# Substitutions in a minibinder against a NIPSNAP family protein

The target was a NIPSNAP family protein with this sequence: MGEVSYSAIDRAYPYQVALPDDICCMHNLTLIMEFCETRGLHHLTQHVTAVWPNGKQEHYRLHCFADLASAEPFRDHFGGVMFDPKRDRENSRARGAWHRKDEYKRILESGPLRVPEILRV

The starting design was a 69-residue helical minibinder: SDVLSKFSPETIEKYRKDLIELAYSYYIRRIQDGESEVSISDILKYVKRLVRKFSDSPVALELLDELTQ

Backbone model:
């Protein structure tokens, strides 16, 4: 999956759920994959850099689905933000940043996903 | 070290496993994203950045330094 494929993914899989990349760690990835597999949900992943008004930047992982009916159960279960590539990518470019409007917060948990305990010390 | 004495051996081992899982997960995600070279130095920089981002105190960073010696 390369940079050229981001545009193809956005066209074919436009319903995307954004989660912090850092919470998508080893066993949390297993939870995500098992959720999708048991429900027959077909999804692909890609990235976006989120930029907040205070200057903070973080990588988000986009979980991309072909239809909303697949994306909604995922977002309801794991949380995250619905991401629209046409609206949210700067200048609608495949590498465009995601300019956030809300206040930056560290995400320690999202649905059943948890950062490892060492990070919560 | 003083920081390690603040935790039980069982807690230290859990944190060690957490650090290993963080490192491995980062490596796997970079490989899945098509990167051909992921150095141990890059992995350590990532883990330290995460600890600094999520820690509410310096204890986690001190613990990381102790556990990676």
């Amino acid at each position: 999956m390369g940079e050229v494929s981001y545009s193809a993914i956005d066209r074919a899989y436009p319903y995307q759920v954004a989660l912090p990349d850092d919470i998508c760690c080893m066993h949390n990835l297993t939870l995500i994959m098992e959720f999708c597999e048991t429900r027959g949900l077909h999804h692909l992943t890609q990235h976006v850099t989120a930029v907040w008004p205070n200057g903070k930047q973080e990588h988000y992982r986009l979980h991309c689905f072909a239809d909303l009916a697949s994306a909604e159960p995922f977002r309801d279960h794991f949380g995250g933000v619905m991401f629209d590539p046409k609206r949210d990518r700067e200048n609608s470019r495949a590498r465009g940043a995601w300019h956030r409007k809300d206040e930056y917060k560290r995400i320690l948990e999202s649905g059943p996903l948890r950062v490892p305990e060492i990070l919560r010390v | 070290s003083d920081v390690l004495s603040k935790f039980s051996p069982e807690t230290i081992e859990k944190y060690r496993k957490d650090l290993i899982e963080l490192a491995y997960s980062y490596y796997i995600r970079r490989i899945q994203d098509g990167e051909s070279e992921v150095s141990i130095s890059d992995i350590l920089k990532y883990v330290k950045r995460l600890v600094r981002k999520f820690s509410d105190s310096p204890v986690a960073l001190e613990l990381l330094d102790e556990l990676t010696q």

The site included the target's C-terminal loop, with hydrophobic I118 and L119, and a patch around C25 and M26 bordered by charged D21, D22 and R61. The binder met it mainly through helices 1 and 2, and each trial modified the running best. Every structure and binding outcome here was predicted, not measured.

## The binder's contact face

Trial 1 was D33H, and in silico the variant's affinity declined relative to the starting design. Binder D33, in helix 1, had hydrogen-bonded to target H47 and formed a salt bridge with target R61. Histidine lacks that negative charge, a plausible cause, though the variant could not be placed reliably.

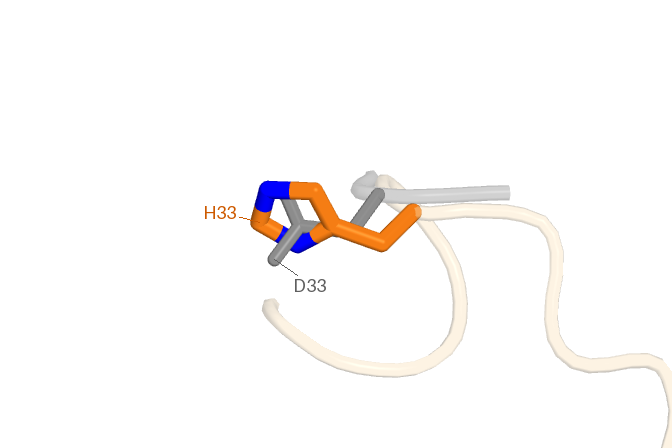
D33H, with the old binder laid onto the new pose, the old side chain gray and the new orange; target residues, blue in other close-ups, are too distant to appear. Here and below, any dashes link polar atoms that lie close in one sampled model; the text counts only contacts that most of the models share.

Trial 2, K14F, was predicted to lose affinity. Binder K14 had packed against target E117 and paired with its charge, which phenylalanine cannot do. The new binding arrangement was too uncertain to confirm this explanation.

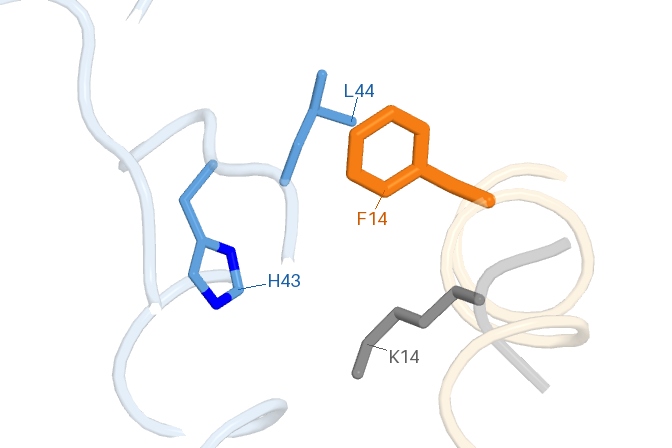
K14F near target H43 and L44, with the old binder laid onto the new pose.

Trial 3 was Y15Q+Y46R, which according to the model likely diminished binding. Binder Y15 had rested against target E117, I118 and V121, while binder Y46, in helix 2, had hydrogen-bonded to target D22. No dependable pose emerged, and neither substitution could be singled out.

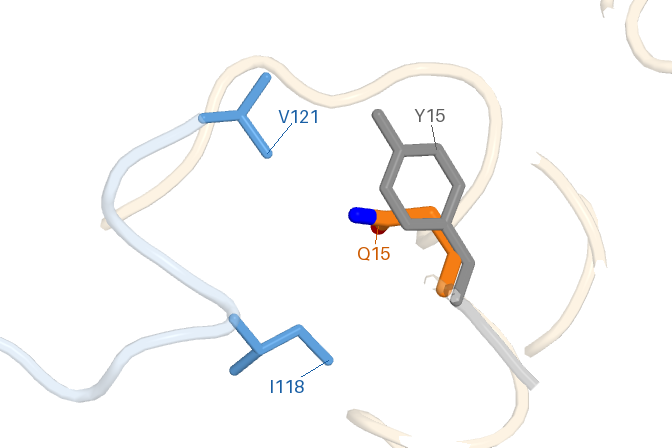
Y15Q near target I118 and V121, with the old binder laid onto the new pose.

Trial 4 was E21L, and its modelled grip on the target was looser than before. Binder E21 had only grazed target M26 and H27, and the variant's placement was unresolved, so the contacts did not explain the decline.

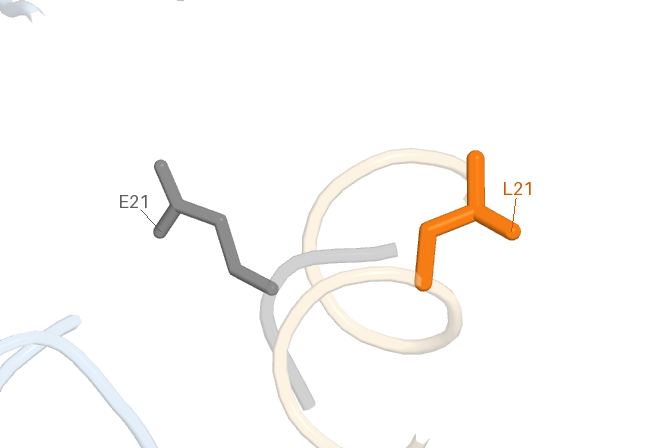
E21L, with the old binder laid onto the new pose and no target residue within range.

In trial 5, D18Y lowered predicted binding. Binder D18 had packed against target P116 and I118 and hydrogen-bonded to the backbone of E117 and I118. Bulky tyrosine probably could not reproduce those bonds, although the model gave no trustworthy pose.

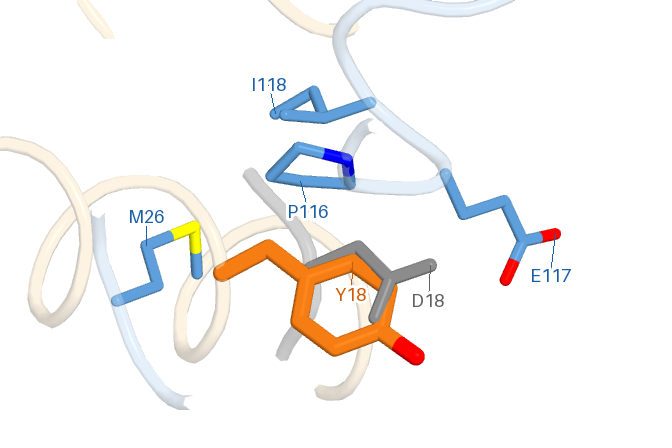
D18Y with target M26, P116, E117 and I118.

## Helix 2 and the flanking loops

In trial 6, with F54M+S57K installed, the design was expected to be a far superior binder. Binder F54 had contacted target R106, L108, V115 and L119, whereas M54 lay against target I118. In the binder's loop, S57 had brushed target V121, and K57 found no steady partner.

The pose shifted: binder K14 and Y15 lost packing against target E117, while binder I28 reached target L29 and M33, and binder Q32 reached M33 too. This new hydrophobic contact may explain the gain, but neither substitution was tested alone. Both were carried forward.

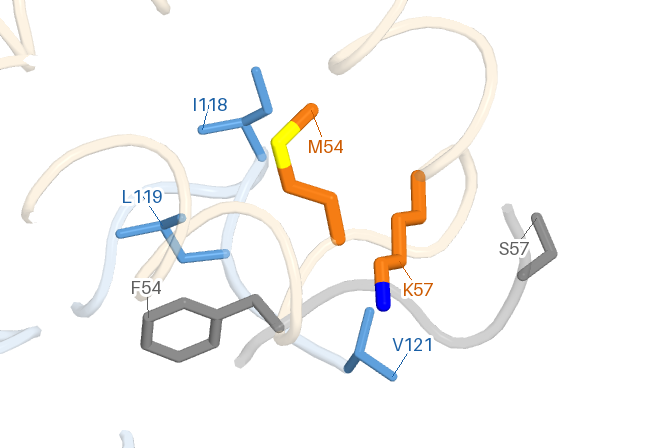
F54M+S57K with target I118, L119 and V121, the old binder laid onto the new pose.

Trial 7 was S36T, whose computed affinity was on par with the running best. Neither serine nor threonine at this binder loop position held a steady target contact, and the substitution was not kept.

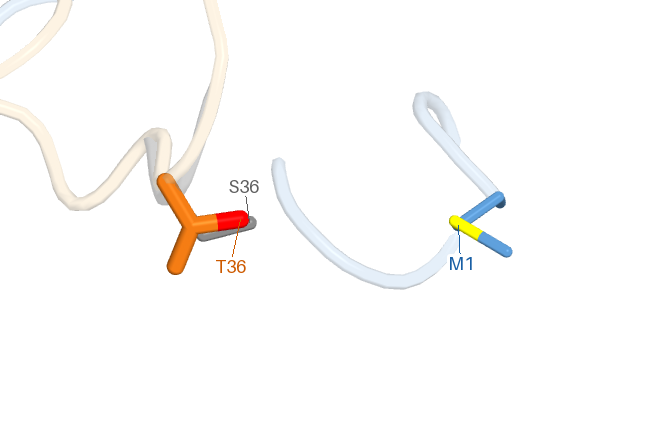
S36T with target M1.

In trial 8, the M54T variant gained predicted affinity and became the running best. Where methionine had touched target I118, threonine packed against target R106 and L119 and hydrogen-bonded to the L119 backbone. A short side chain with a hydroxyl may suit this accessible backbone. Binder Y26 also gained a hydrogen bond to target D21, although binder D18 lost packing.

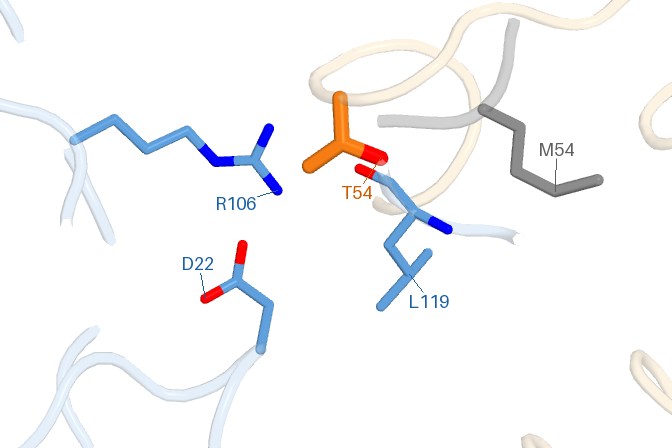
M54T with target D22, R106 and L119, the old binder laid onto the new pose.

Trial 9 repeated S36T on the new running best, and the model suggested it likely had no effect on binding. The position again lacked a lasting target contact, and serine stayed.

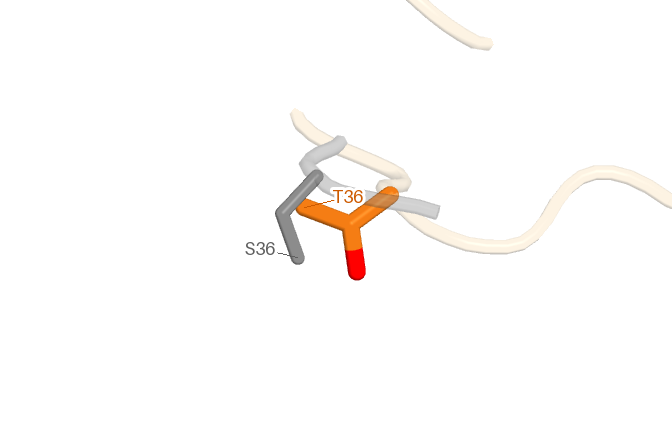
S36T, with no target residue close enough to draw.

## Helix 1 and the surface around target C25

Trial 10 was L22I, and the predicted grip was far looser than before. Binder L22 had spanned target C25, M26 and L119, but isoleucine touched P116 and L119 instead. Binder Y26 also lost its bond to target D21. Since the two side chains are isomers, shape probably mattered more than hydrophobicity.

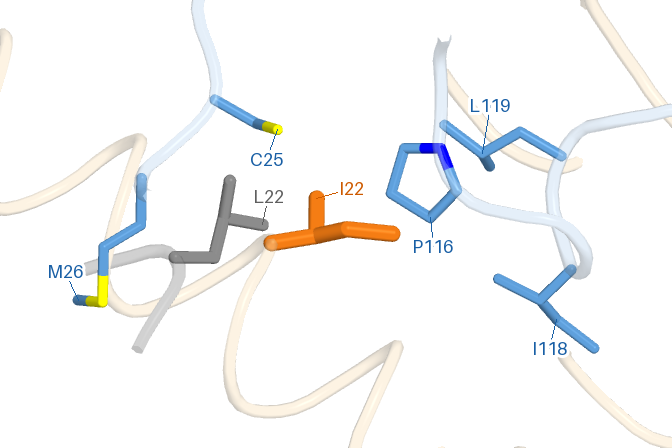
L22I with target C25, M26, P116, I118 and L119.

In trial 11, E21R+L22F lowered computed binding. Arginine kept glutamate's contact with target M26, and phenylalanine kept leucine's partners while adding target P116. However, the pose moved, and binder S25 lost its hold on target C25 and the M26 backbone. That may have outweighed the added contacts, though the two substitutions could not be separated.

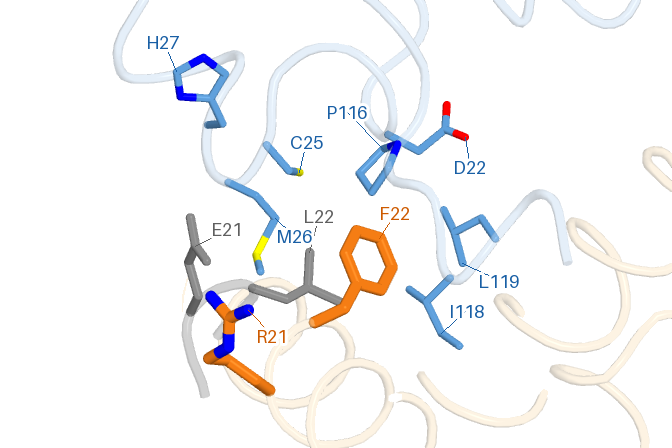
E21R+L22F with target residues including C25, M26, P116 and L119.

In trial 12, with R29E installed, the design was modelled as an inferior binder. Binder R29 had formed a salt bridge with target D21 while lying near the like-charged target R61. Glutamate reversed this, pairing with R61 but approaching D21, and it hydrogen-bonded to target T45 and H47. One repulsion apparently replaced another, and binder Y26 lost its bond to D21.

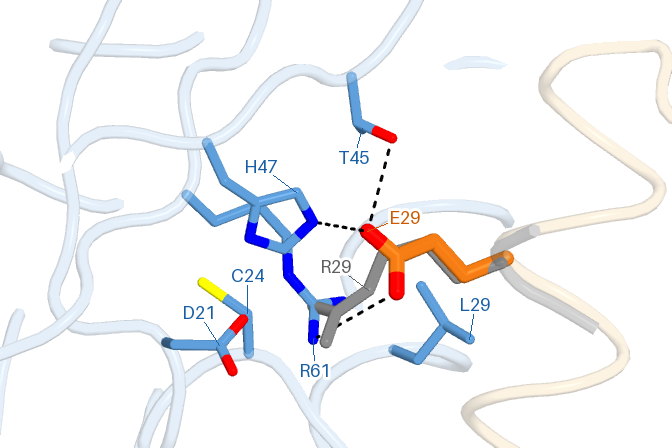
R29E with target residues including D21, T45, H47 and R61.

Trial 13 was S25V, and in silico its affinity declined sharply. Binder S25 had packed against target C25 and hydrogen-bonded to the M26 backbone. Valine, lacking a hydroxyl, only skimmed C25, and the binder shifted. The serine's bond probably helped to position helix 1.

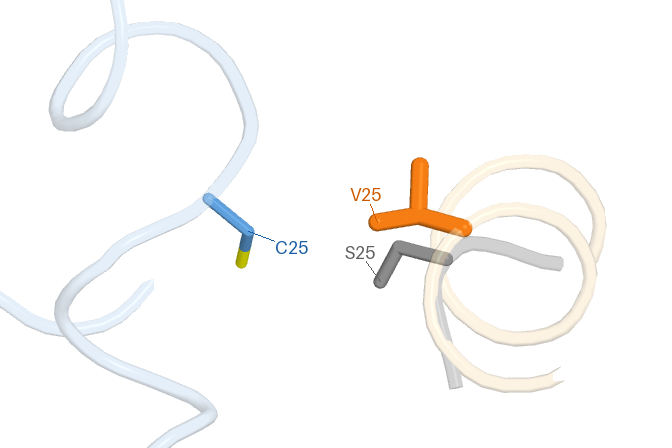
S25V with target C25, the old binder laid onto the new pose.

Trial 14, L22T, was predicted to lose a great deal of affinity. Of leucine's target partners, threonine retained M26 but not C25 or L119, and binder I28 left target L29. A small polar side chain seemed poorly suited to bridging these hydrophobic surfaces.

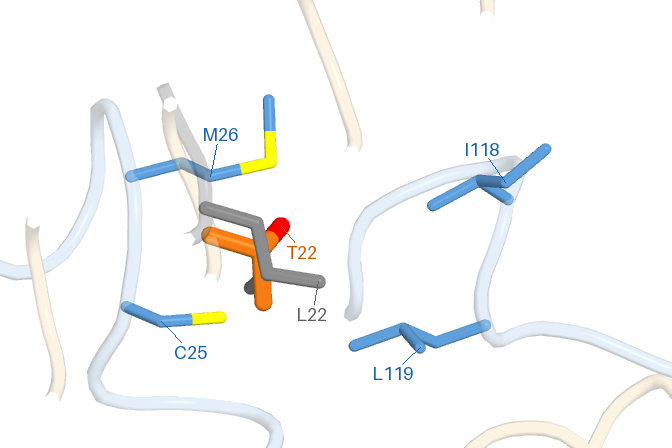
L22T with target C25, M26, I118 and L119.

Trial 15 was R29W, which by the model's account likely enhanced binding. Tryptophan gave up arginine's salt bridge to target D21, but packed against target L29, I32, M33, T45, R61 and H63 and hydrogen-bonded to the C24 backbone. The neutral ring presumably filled this pocket without the repulsion that arginine and glutamate had each faced. It was carried forward.

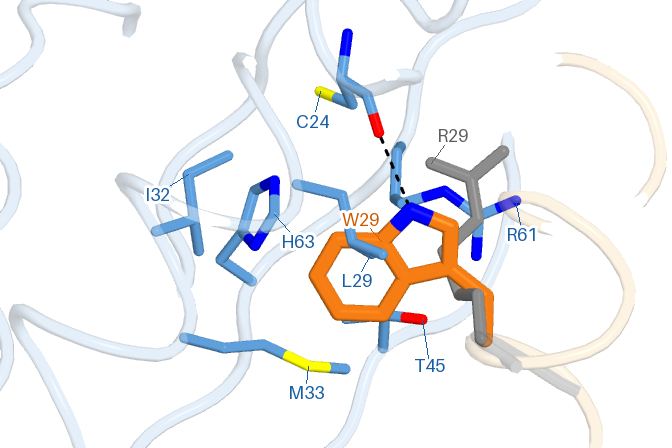
R29W with target C24, L29, I32, M33, T45, R61 and H63.

Trial 16 returned to S25V, now alongside binder W29, and the computed grip was far looser than the running best's. Valine still packed against target C25, but the bond to the M26 backbone vanished and the pose shifted again. The tryptophan apparently could not compensate for the missing hydroxyl.

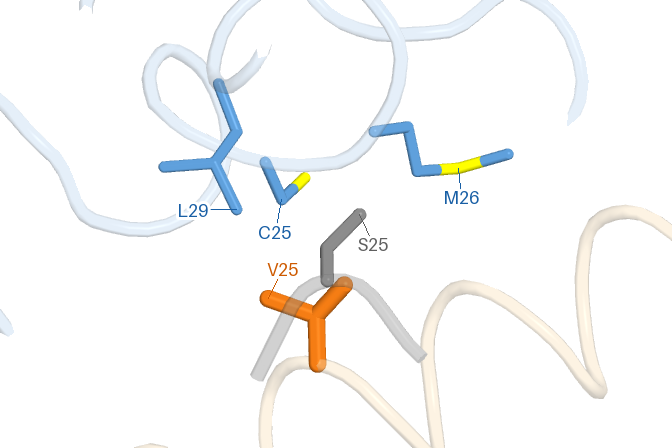
S25V with target C25, M26 and L29.

In trial 17, L22V kept predicted binding steady and was not retained. Like leucine, valine touched target C25, M26 and L119. Binder Y15 gained contacts, while binder L50 and T54 lost theirs with L119. Valine is beta-branched like isoleucine and threonine, so branching alone could not explain their losses. Preserving leucine's partners may have mattered more, though only valine was tested with binder W29 present.

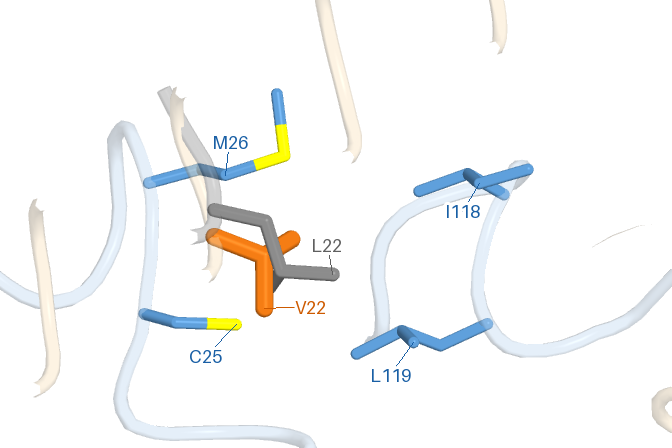
L22V with target C25, M26, I118 and L119.

In trial 18, with Q32G installed, the design was expected to be a far inferior binder. Binder Q32 had packed against target M33 and hydrogen-bonded to the H43 backbone, whereas glycine scarcely reached target L44. Besides removing those contacts, glycine may have destabilized the helix.

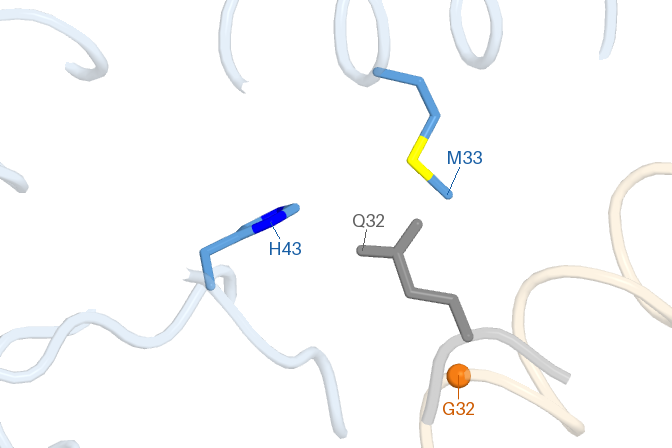
Q32G with target M33 and H43.

## The whole interface

The overall best, from trial 15, carried R29W+F54T+S57K relative to the start. It had a confidently modelled interface and far better predicted binding than the starting design.

Its sequence was: SDVLSKFSPETIEKYRKDLIELAYSYYIWRIQDGESEVSISDILKYVKRLVRKTSDKPVALELLDELTQ

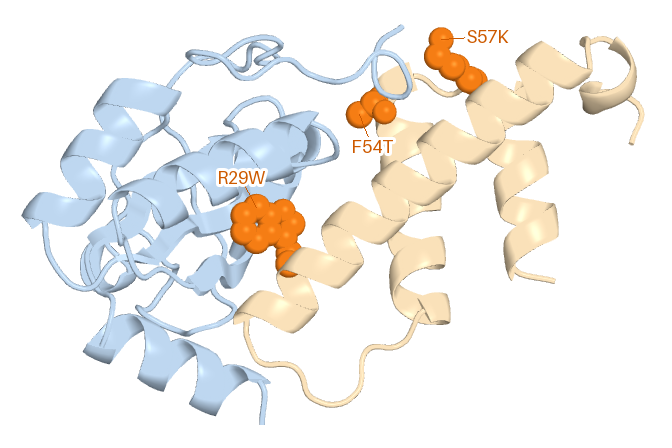
The final complex, with the target pale blue, the binder pale orange and side chains differing from the start as orange spheres.

The predictions favored an interface carried by binder helix 1: a hydroxyl at 25 for the target's M26 backbone, leucine or valine at 22 spanning target C25, M26 and L119, a large neutral aromatic at 29, and glutamine at 32 reaching target M33 and H43. In helix 2, they preferred threonine to methionine at 54, beside the target's L119 backbone. The separate contribution of binder K57 remained unknown.

They also favored keeping binder D33 opposite target R61 and, at least in the starting design, binder K14, D18 and E21. Binder position 36 accepted serine and threonine equally. The choices to avoid, by these predictions, were valine at 25, isoleucine or threonine at 22, glycine at 32, and a charge at 29 between target D21 and R61.